Editing a minibinder against a pirin family protein

The target is a pirin family protein, or possibly one domain of it, from an uncultured Jatrophihabitans species.

Target sequence: MIVRAGERFRTDTPDYVTLHCFSSGAHYDADRLAWGPVVAVDEHLVPPGGGFDWHPHRGVHIVSWVLNGALRHKDSTGAVHSVEPGQLFVQSTGDGLRHRETNASDATPLRMVQIMVLGVAAQSAGAADVPAQVGPVTVDVVQGAVHVADGLVFGTRGSRAGDLSDEDTALDGEALVLHMTEAASPAPS

Starting binder: MDELFGKRIEELGIKNYTEEDLSALYIVFKILLKYERGFLTKEELVEHAKKDPDAFDRFVEILKKQ

Structure prediction before any mutation:
Amino acid sequence: MIVRAGERFRTDTPDYVTLHCFSSGAHYDADRLAWGPVVAVDEHLVPPGGGFDWHPHRGVHIVSWVLNGALRHKDSTGAVHSVEPGQLFVQSTGDGLRHRETNASDATPLRMVQIMVLGVAAQSAGAADVPAQVGPVTVDVVQGAVHVADGLVFGTRGSRAGDLSDEDTALDGEALVLHMTEAASPAPS
Amino acid sequence: MDELFGKRIEELGIKNYTEEDLSALYIVFKILLKYERGFLTKEELVEHAKKDPDAFDRFVEILKKQ
């Protein structure tokens, strides 16, 4: 599966623009439904004053990677986080929560990548060390001139920016790289 | 993901299916799972089903044969 940056679906509202690698909302392609447990790889462009109002999620892990600006993240447990470039932010939704995601700035556009991974775990939210265990996948951030032979690769900066691939990928810049972990393995140590 | 879909197949009592049936099951299960997790509204689920009638019609036929 290869989705080039220009092939992504676009949702455009007054409060945000989202570029979707996978089928989402009214956008449908049977070949772009999911990669294993990964059901969304989205790039959000959020103007000052914009964002996503309170909405629910359950049974997913939500990974956020800010490219420009800052995200203000609130959830129904009362947690509040400011997410800035260079931190991988992971929220596990457990059996259900609501969250609100807004541009933290009144002047600077927010640009971020958001990945949704199916899985049920205890609710949590915070910055993660890379590579991060996110349900049945690891999420890593790679930089520079690299070659990825396996996994799901989403380019964030440089030669592959906006491209999604699960095939052999040569890139120069920055990417998020996801690998499946063994589903039948004992709990990791 | 295949483990989750294998469990769903067992829960639905689906015992007899071809490899072509499995393709339709995976499409339908992925769409239903996205609805269950809040990625699709009910209206959007219906729109996906309309855009892939072959997968959903085959899913119904598989259920009828069980």

Every structure and effect described here comes from computational prediction, with nothing measured.

The first variant carried E3L, replacing a first-helix glutamate that grazed the target's A183 and A184. Applied to this binder, the edit was predicted to be detrimental, and it was dropped. The variant could not be placed reliably on the target, which such faint contacts do little to explain.

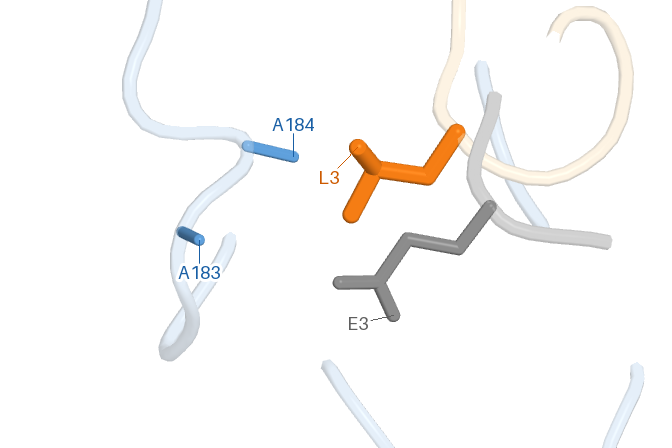
E3L near target A183 and A184, with the old side chain gray, the new one orange and target residues blue. Only one of the repeated predictions is pictured each time, with dashes for its possible hydrogen bonds; only those that persist from model to model count as bonds in the text.

D2F changed a loop aspartate that had no consistent contact with the target. The variant was a keeper, predicted to bind better, and became the current lead. The phenylalanine found no consistent partner either, leaving the gain unexplained.

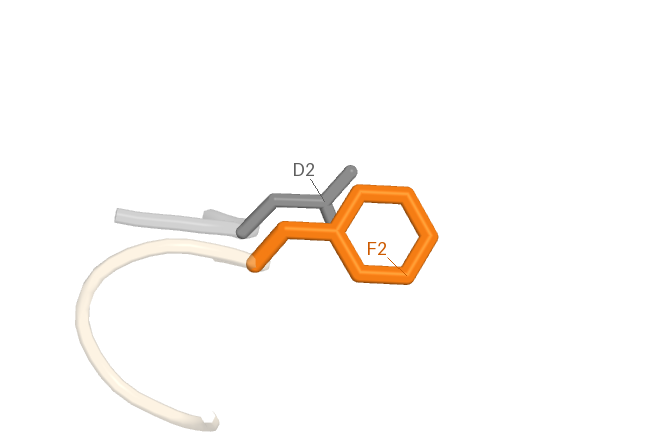
D2F, with no target residue close enough to draw.

K30R/E44D altered a second-helix lysine resting against target L33 and a third-helix glutamate against target G25. Versus the current lead, the pair was predicted to bind far worse. Both contacts survived, and the binder's D44 and H48 even gained hydrogen bonds to the backbone of target A26 and G25, respectively. Keeping the charges and adding bonds was apparently not enough, though neither edit could be blamed individually.

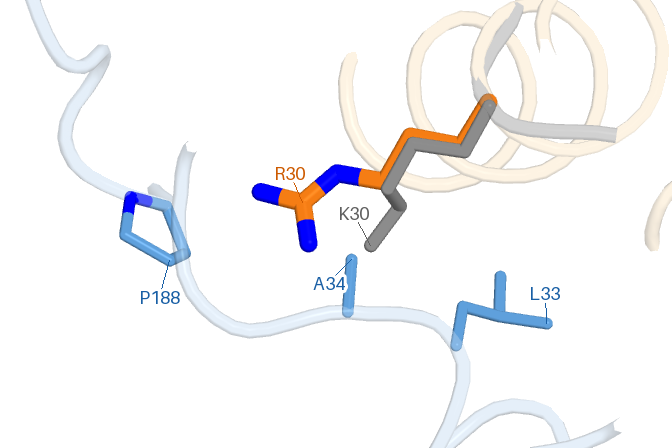
K30R beside target L33, A34 and P188.

M1N/I31Y replaced the opening methionine, which lay against target G36, and a second-helix isoleucine touching target Y28 and L33. Predicted affinity fell sharply, and no dependable binding arrangement emerged. Asparagine may have offered too little nonpolar surface, or tyrosine may have crowded its neighbors.

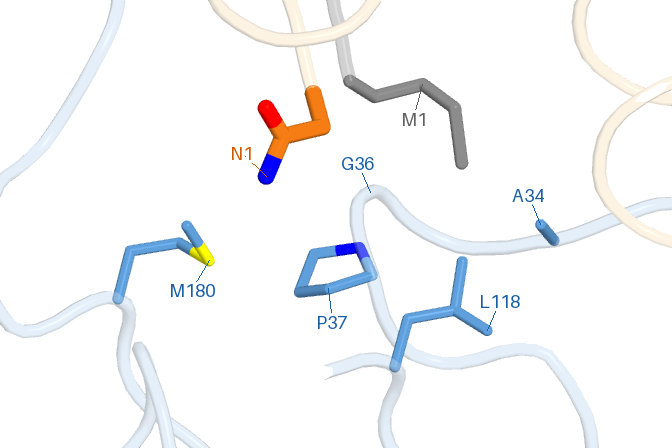
M1N near target A34, G36, P37, L118 and M180.

M1V/L40A changed that methionine again, along with a loop leucine that brushed target G25. All told, the variant was predicted to bind much more weakly, and its placement was uncertain. Both edits shortened nonpolar side chains, so lost packing, against the target or within the binder, was a plausible cause.

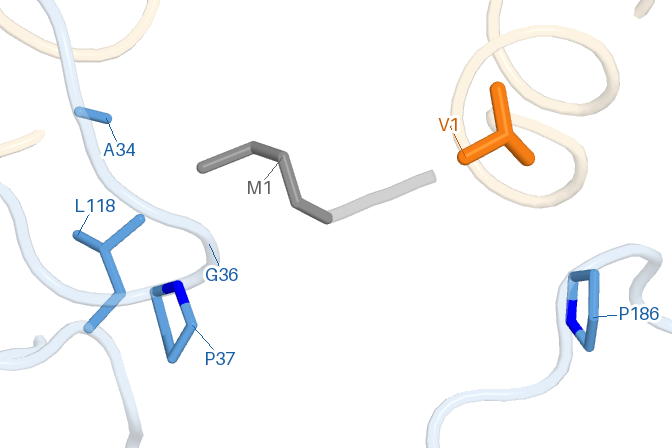
M1V laid onto the earlier pose, near target A34, G36, P37, L118 and P186.

F5Y/H48Y changed a first-helix phenylalanine with no regular target contact and a third-helix histidine touching target Y28. The pair was predicted to benefit binding and was carried forward. Y5 only skimmed target G36, but Y48 nestled against target S23, H27 and Y28 and hydrogen-bonded to the backbone of S24, G25 and H27. The second helix also gained contacts with target L33 and A34. An aromatic ring tipped with a hydroxyl seemed well suited to a loop with exposed backbone, although this variant could not separate the two tyrosines' contributions.

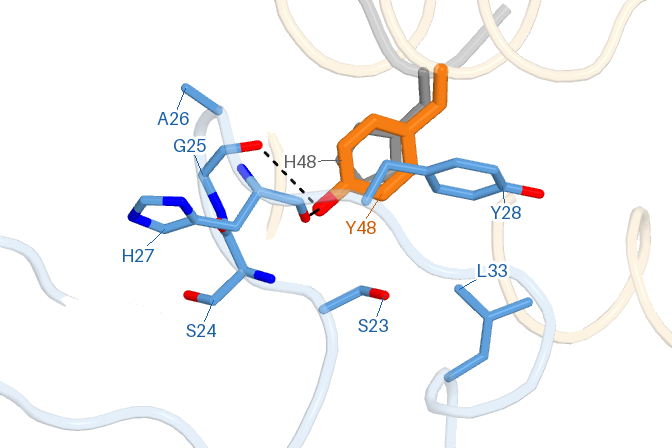
H48Y beside target S23 through Y28 and L33.

K34P/K51E replaced two lysines. K34, in the second helix, hydrogen-bonded to the backbone of target S23, L33 and V39, while K51, in the third, bonded to the backbone of target A26 and leaned on Y28. This variant was one to drop, with far worse predicted binding and no reliable placement. Neither replacement can donate a side-chain hydrogen bond as lysine does, and proline may also have distorted the helix.

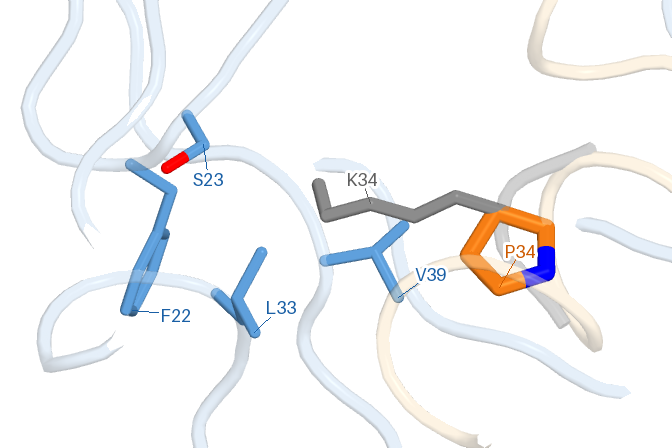
K34P laid onto the earlier pose, near target F22, S23, L33 and V39.

E3K/L40E swapped charge at E3, by then touching target P186, and added one at L40, still just within reach of target G25. Versus the current lead, predicted binding was much worse, and the complex was poorly defined. Each position had now been changed twice in losing variants, but L40 never alone, so its importance remained uncertain.

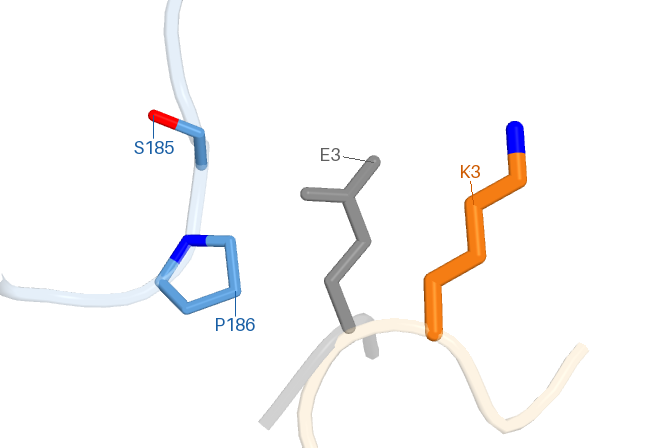
E3K laid onto the earlier pose, near target S185 and P186.

I27V/K34R edited the second helix, where I27 sat against target L33 and K34 made its backbone bonds. Modelled affinity fell, and the current lead stayed. Arginine kept the bonds but lost the lysine's packing against target L33, while valine only grazed target Y28 and L33. A looser fit around that leucine, from either edit, may have been the cost.

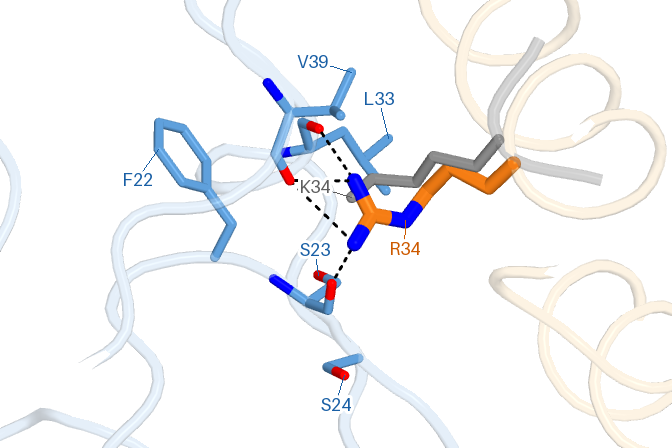
K34R beside target F22, S23, S24, L33 and V39.

F39V shrank a loop phenylalanine that pressed against the target's V39, V60 and M116. All told, the variant was predicted to bind more strongly, and it became the current lead. The new valine touched target V39 and M116 only lightly, while the binder's K34 gained packing against target V39. The ring may have been too bulky for this nonpolar patch, with its removal letting nearby residues settle.

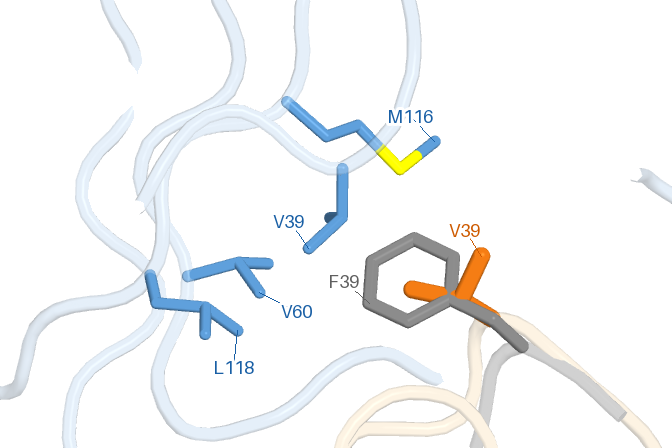
F39V facing target V39, V60, M116 and L118.

D52L replaced a loop aspartate that both lay against and hydrogen-bonded to target Y28. The edit was predicted to be highly detrimental, leaving no trustworthy model of the complex. Leucine is similar in size but its side chain cannot hydrogen-bond, which suggested that the tyrosine needed a polar partner here.

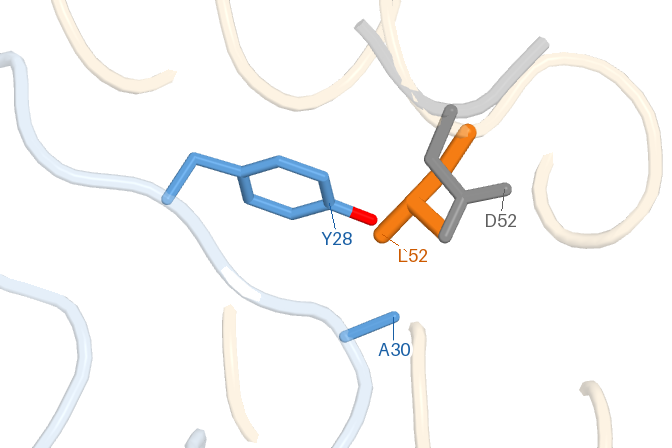
D52L laid onto the earlier pose, near target Y28 and A30.

E44N changed the glutamate resting on target G25. The prediction was essentially no gain and no loss, so the current lead kept E44. Asparagine held that contact and added a hydrogen bond to the G25 backbone. Meanwhile, binder L40 reached target S24, and binder L33 lost touch with target L118. These shifts may have cancelled out, and the negative charge appeared dispensable.

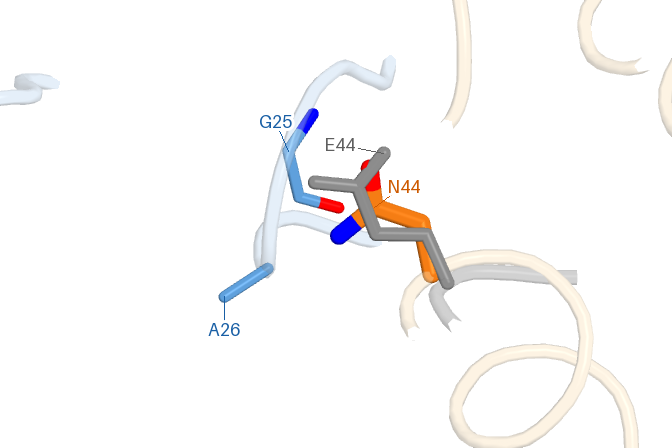
E44N beside target G25 and A26.

L4E/P53K replaced a first-helix leucine that brushed target L118 and a fourth-helix proline with no lasting target contact. Versus the current lead, the variant was predicted to bind better, and both edits were kept. Neither new residue engaged the target consistently, but the binder's R37 no longer sat close to target R58. Relief of repulsion between these positive charges might have helped, though it could not be traced to either edit.

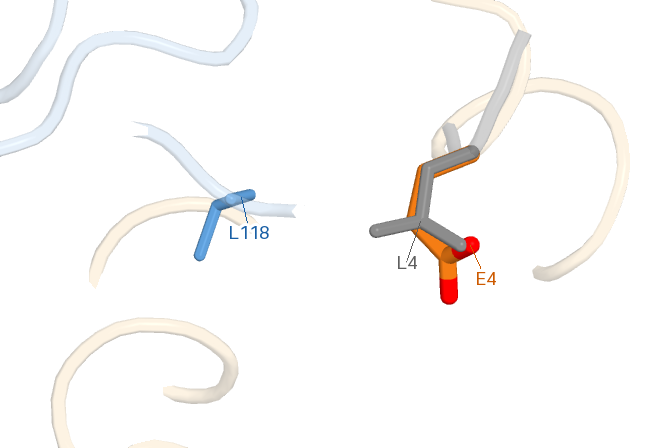
L4E near target L118.

Y48L replaced the tyrosine that fitted into the target's S23 to Y28 loop and bonded to its backbone. Predicted affinity fell, and the tyrosine stayed. Leucine touched target G25 and Y28 but made none of those hydrogen bonds. Binder I31 and L33 also lost contact with target Y28 and L118, respectively, and binder R37 moved back toward target R58. Like the earlier histidine, leucine seemed unable to match tyrosine's combination of reach and bonding.

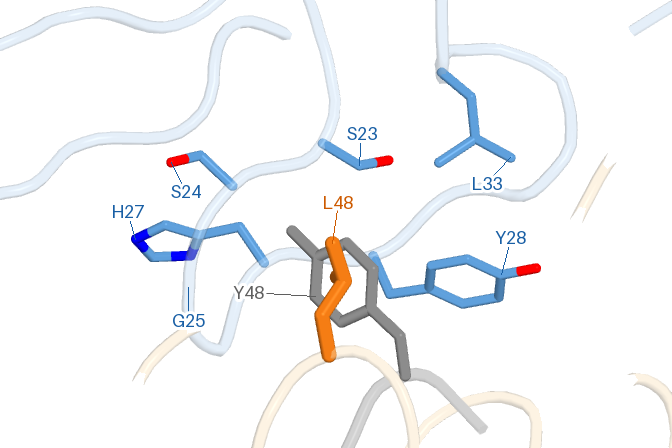
Y48L beside target S23, S24, G25, H27, Y28 and L33.

K34D reversed the charge of the lysine bonded to the backbone of target S23, L33 and V39. All told, the variant was predicted to bind far more weakly, with no convincing placement. Backbone carbonyl oxygens were the lysine's likely partners, and a short, negative aspartate could neither reach them as easily nor donate to them.

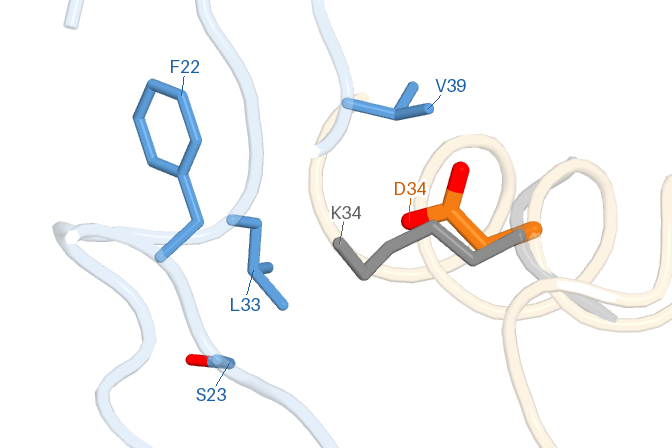
K34D laid onto the earlier pose, near target F22, S23, L33 and V39.

K30D replaced the lysine lying along target L33 and A34. This edit too was predicted to be strongly detrimental, and the binder's position became uncertain. Aspartate lacks the long carbon chain that probably supplied the packing. Since arginine had also appeared here in a losing variant, length and positive charge might not be sufficient, although that test included another edit.

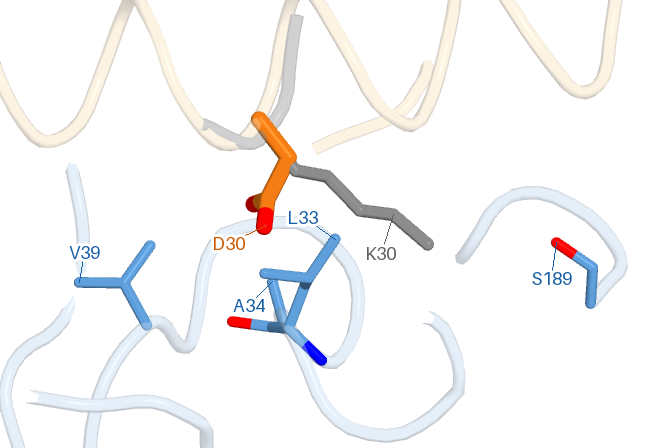
K30D laid onto the earlier pose, near target L33, A34, V39 and S189.

The best design overall carried D2F/L4E/F5Y/F39V/H48Y/P53K. It was predicted to bind far better than the starting binder, with a confidently modelled interface in which its F2 now lay against target G36, P37 and L118.

Final binder: MFEEYGKRIEELGIKNYTEEDLSALYIVFKILLKYERGVLTKEELVEYAKKDKDAFDRFVEILKKQ

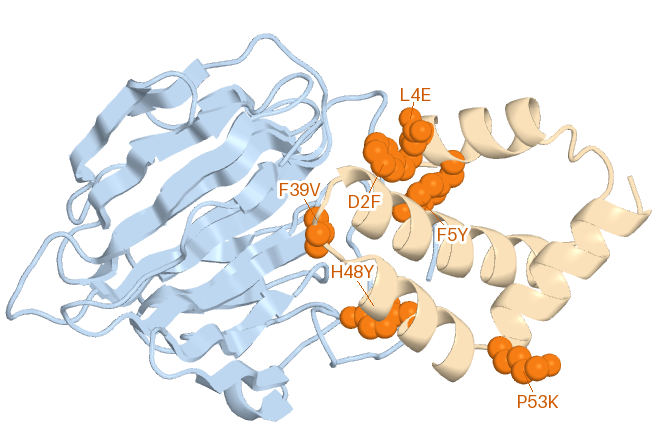
The final complex, with the target pale blue, the binder pale orange and side chains that differ from the start as orange spheres.

The predictions favored a binder that combined hydrogen bonds to the target's backbone with close packing around target Y28 and L33. The clearest preferences were for lysine at binder position 34, bonding to target S23, L33 and V39; tyrosine at 48, fitting the S23 to Y28 loop; aspartate at 52, partnering target Y28; and lysine at 30, lying along target L33 and A34. Binder I27, I31 and K51 supported the same surface, though they were only tested alongside other edits.

Elsewhere, the predictions preferred valine to phenylalanine at binder position 39, phenylalanine to aspartate at 2, and glutamate to leucine at 3, while 44 tolerated neutral asparagine. They argued against aspartate at 30 or 34, against leucine in place of the hydrogen-bonding residues at 48 or 52, and, more tentatively, against crowding target R58 with positive charge.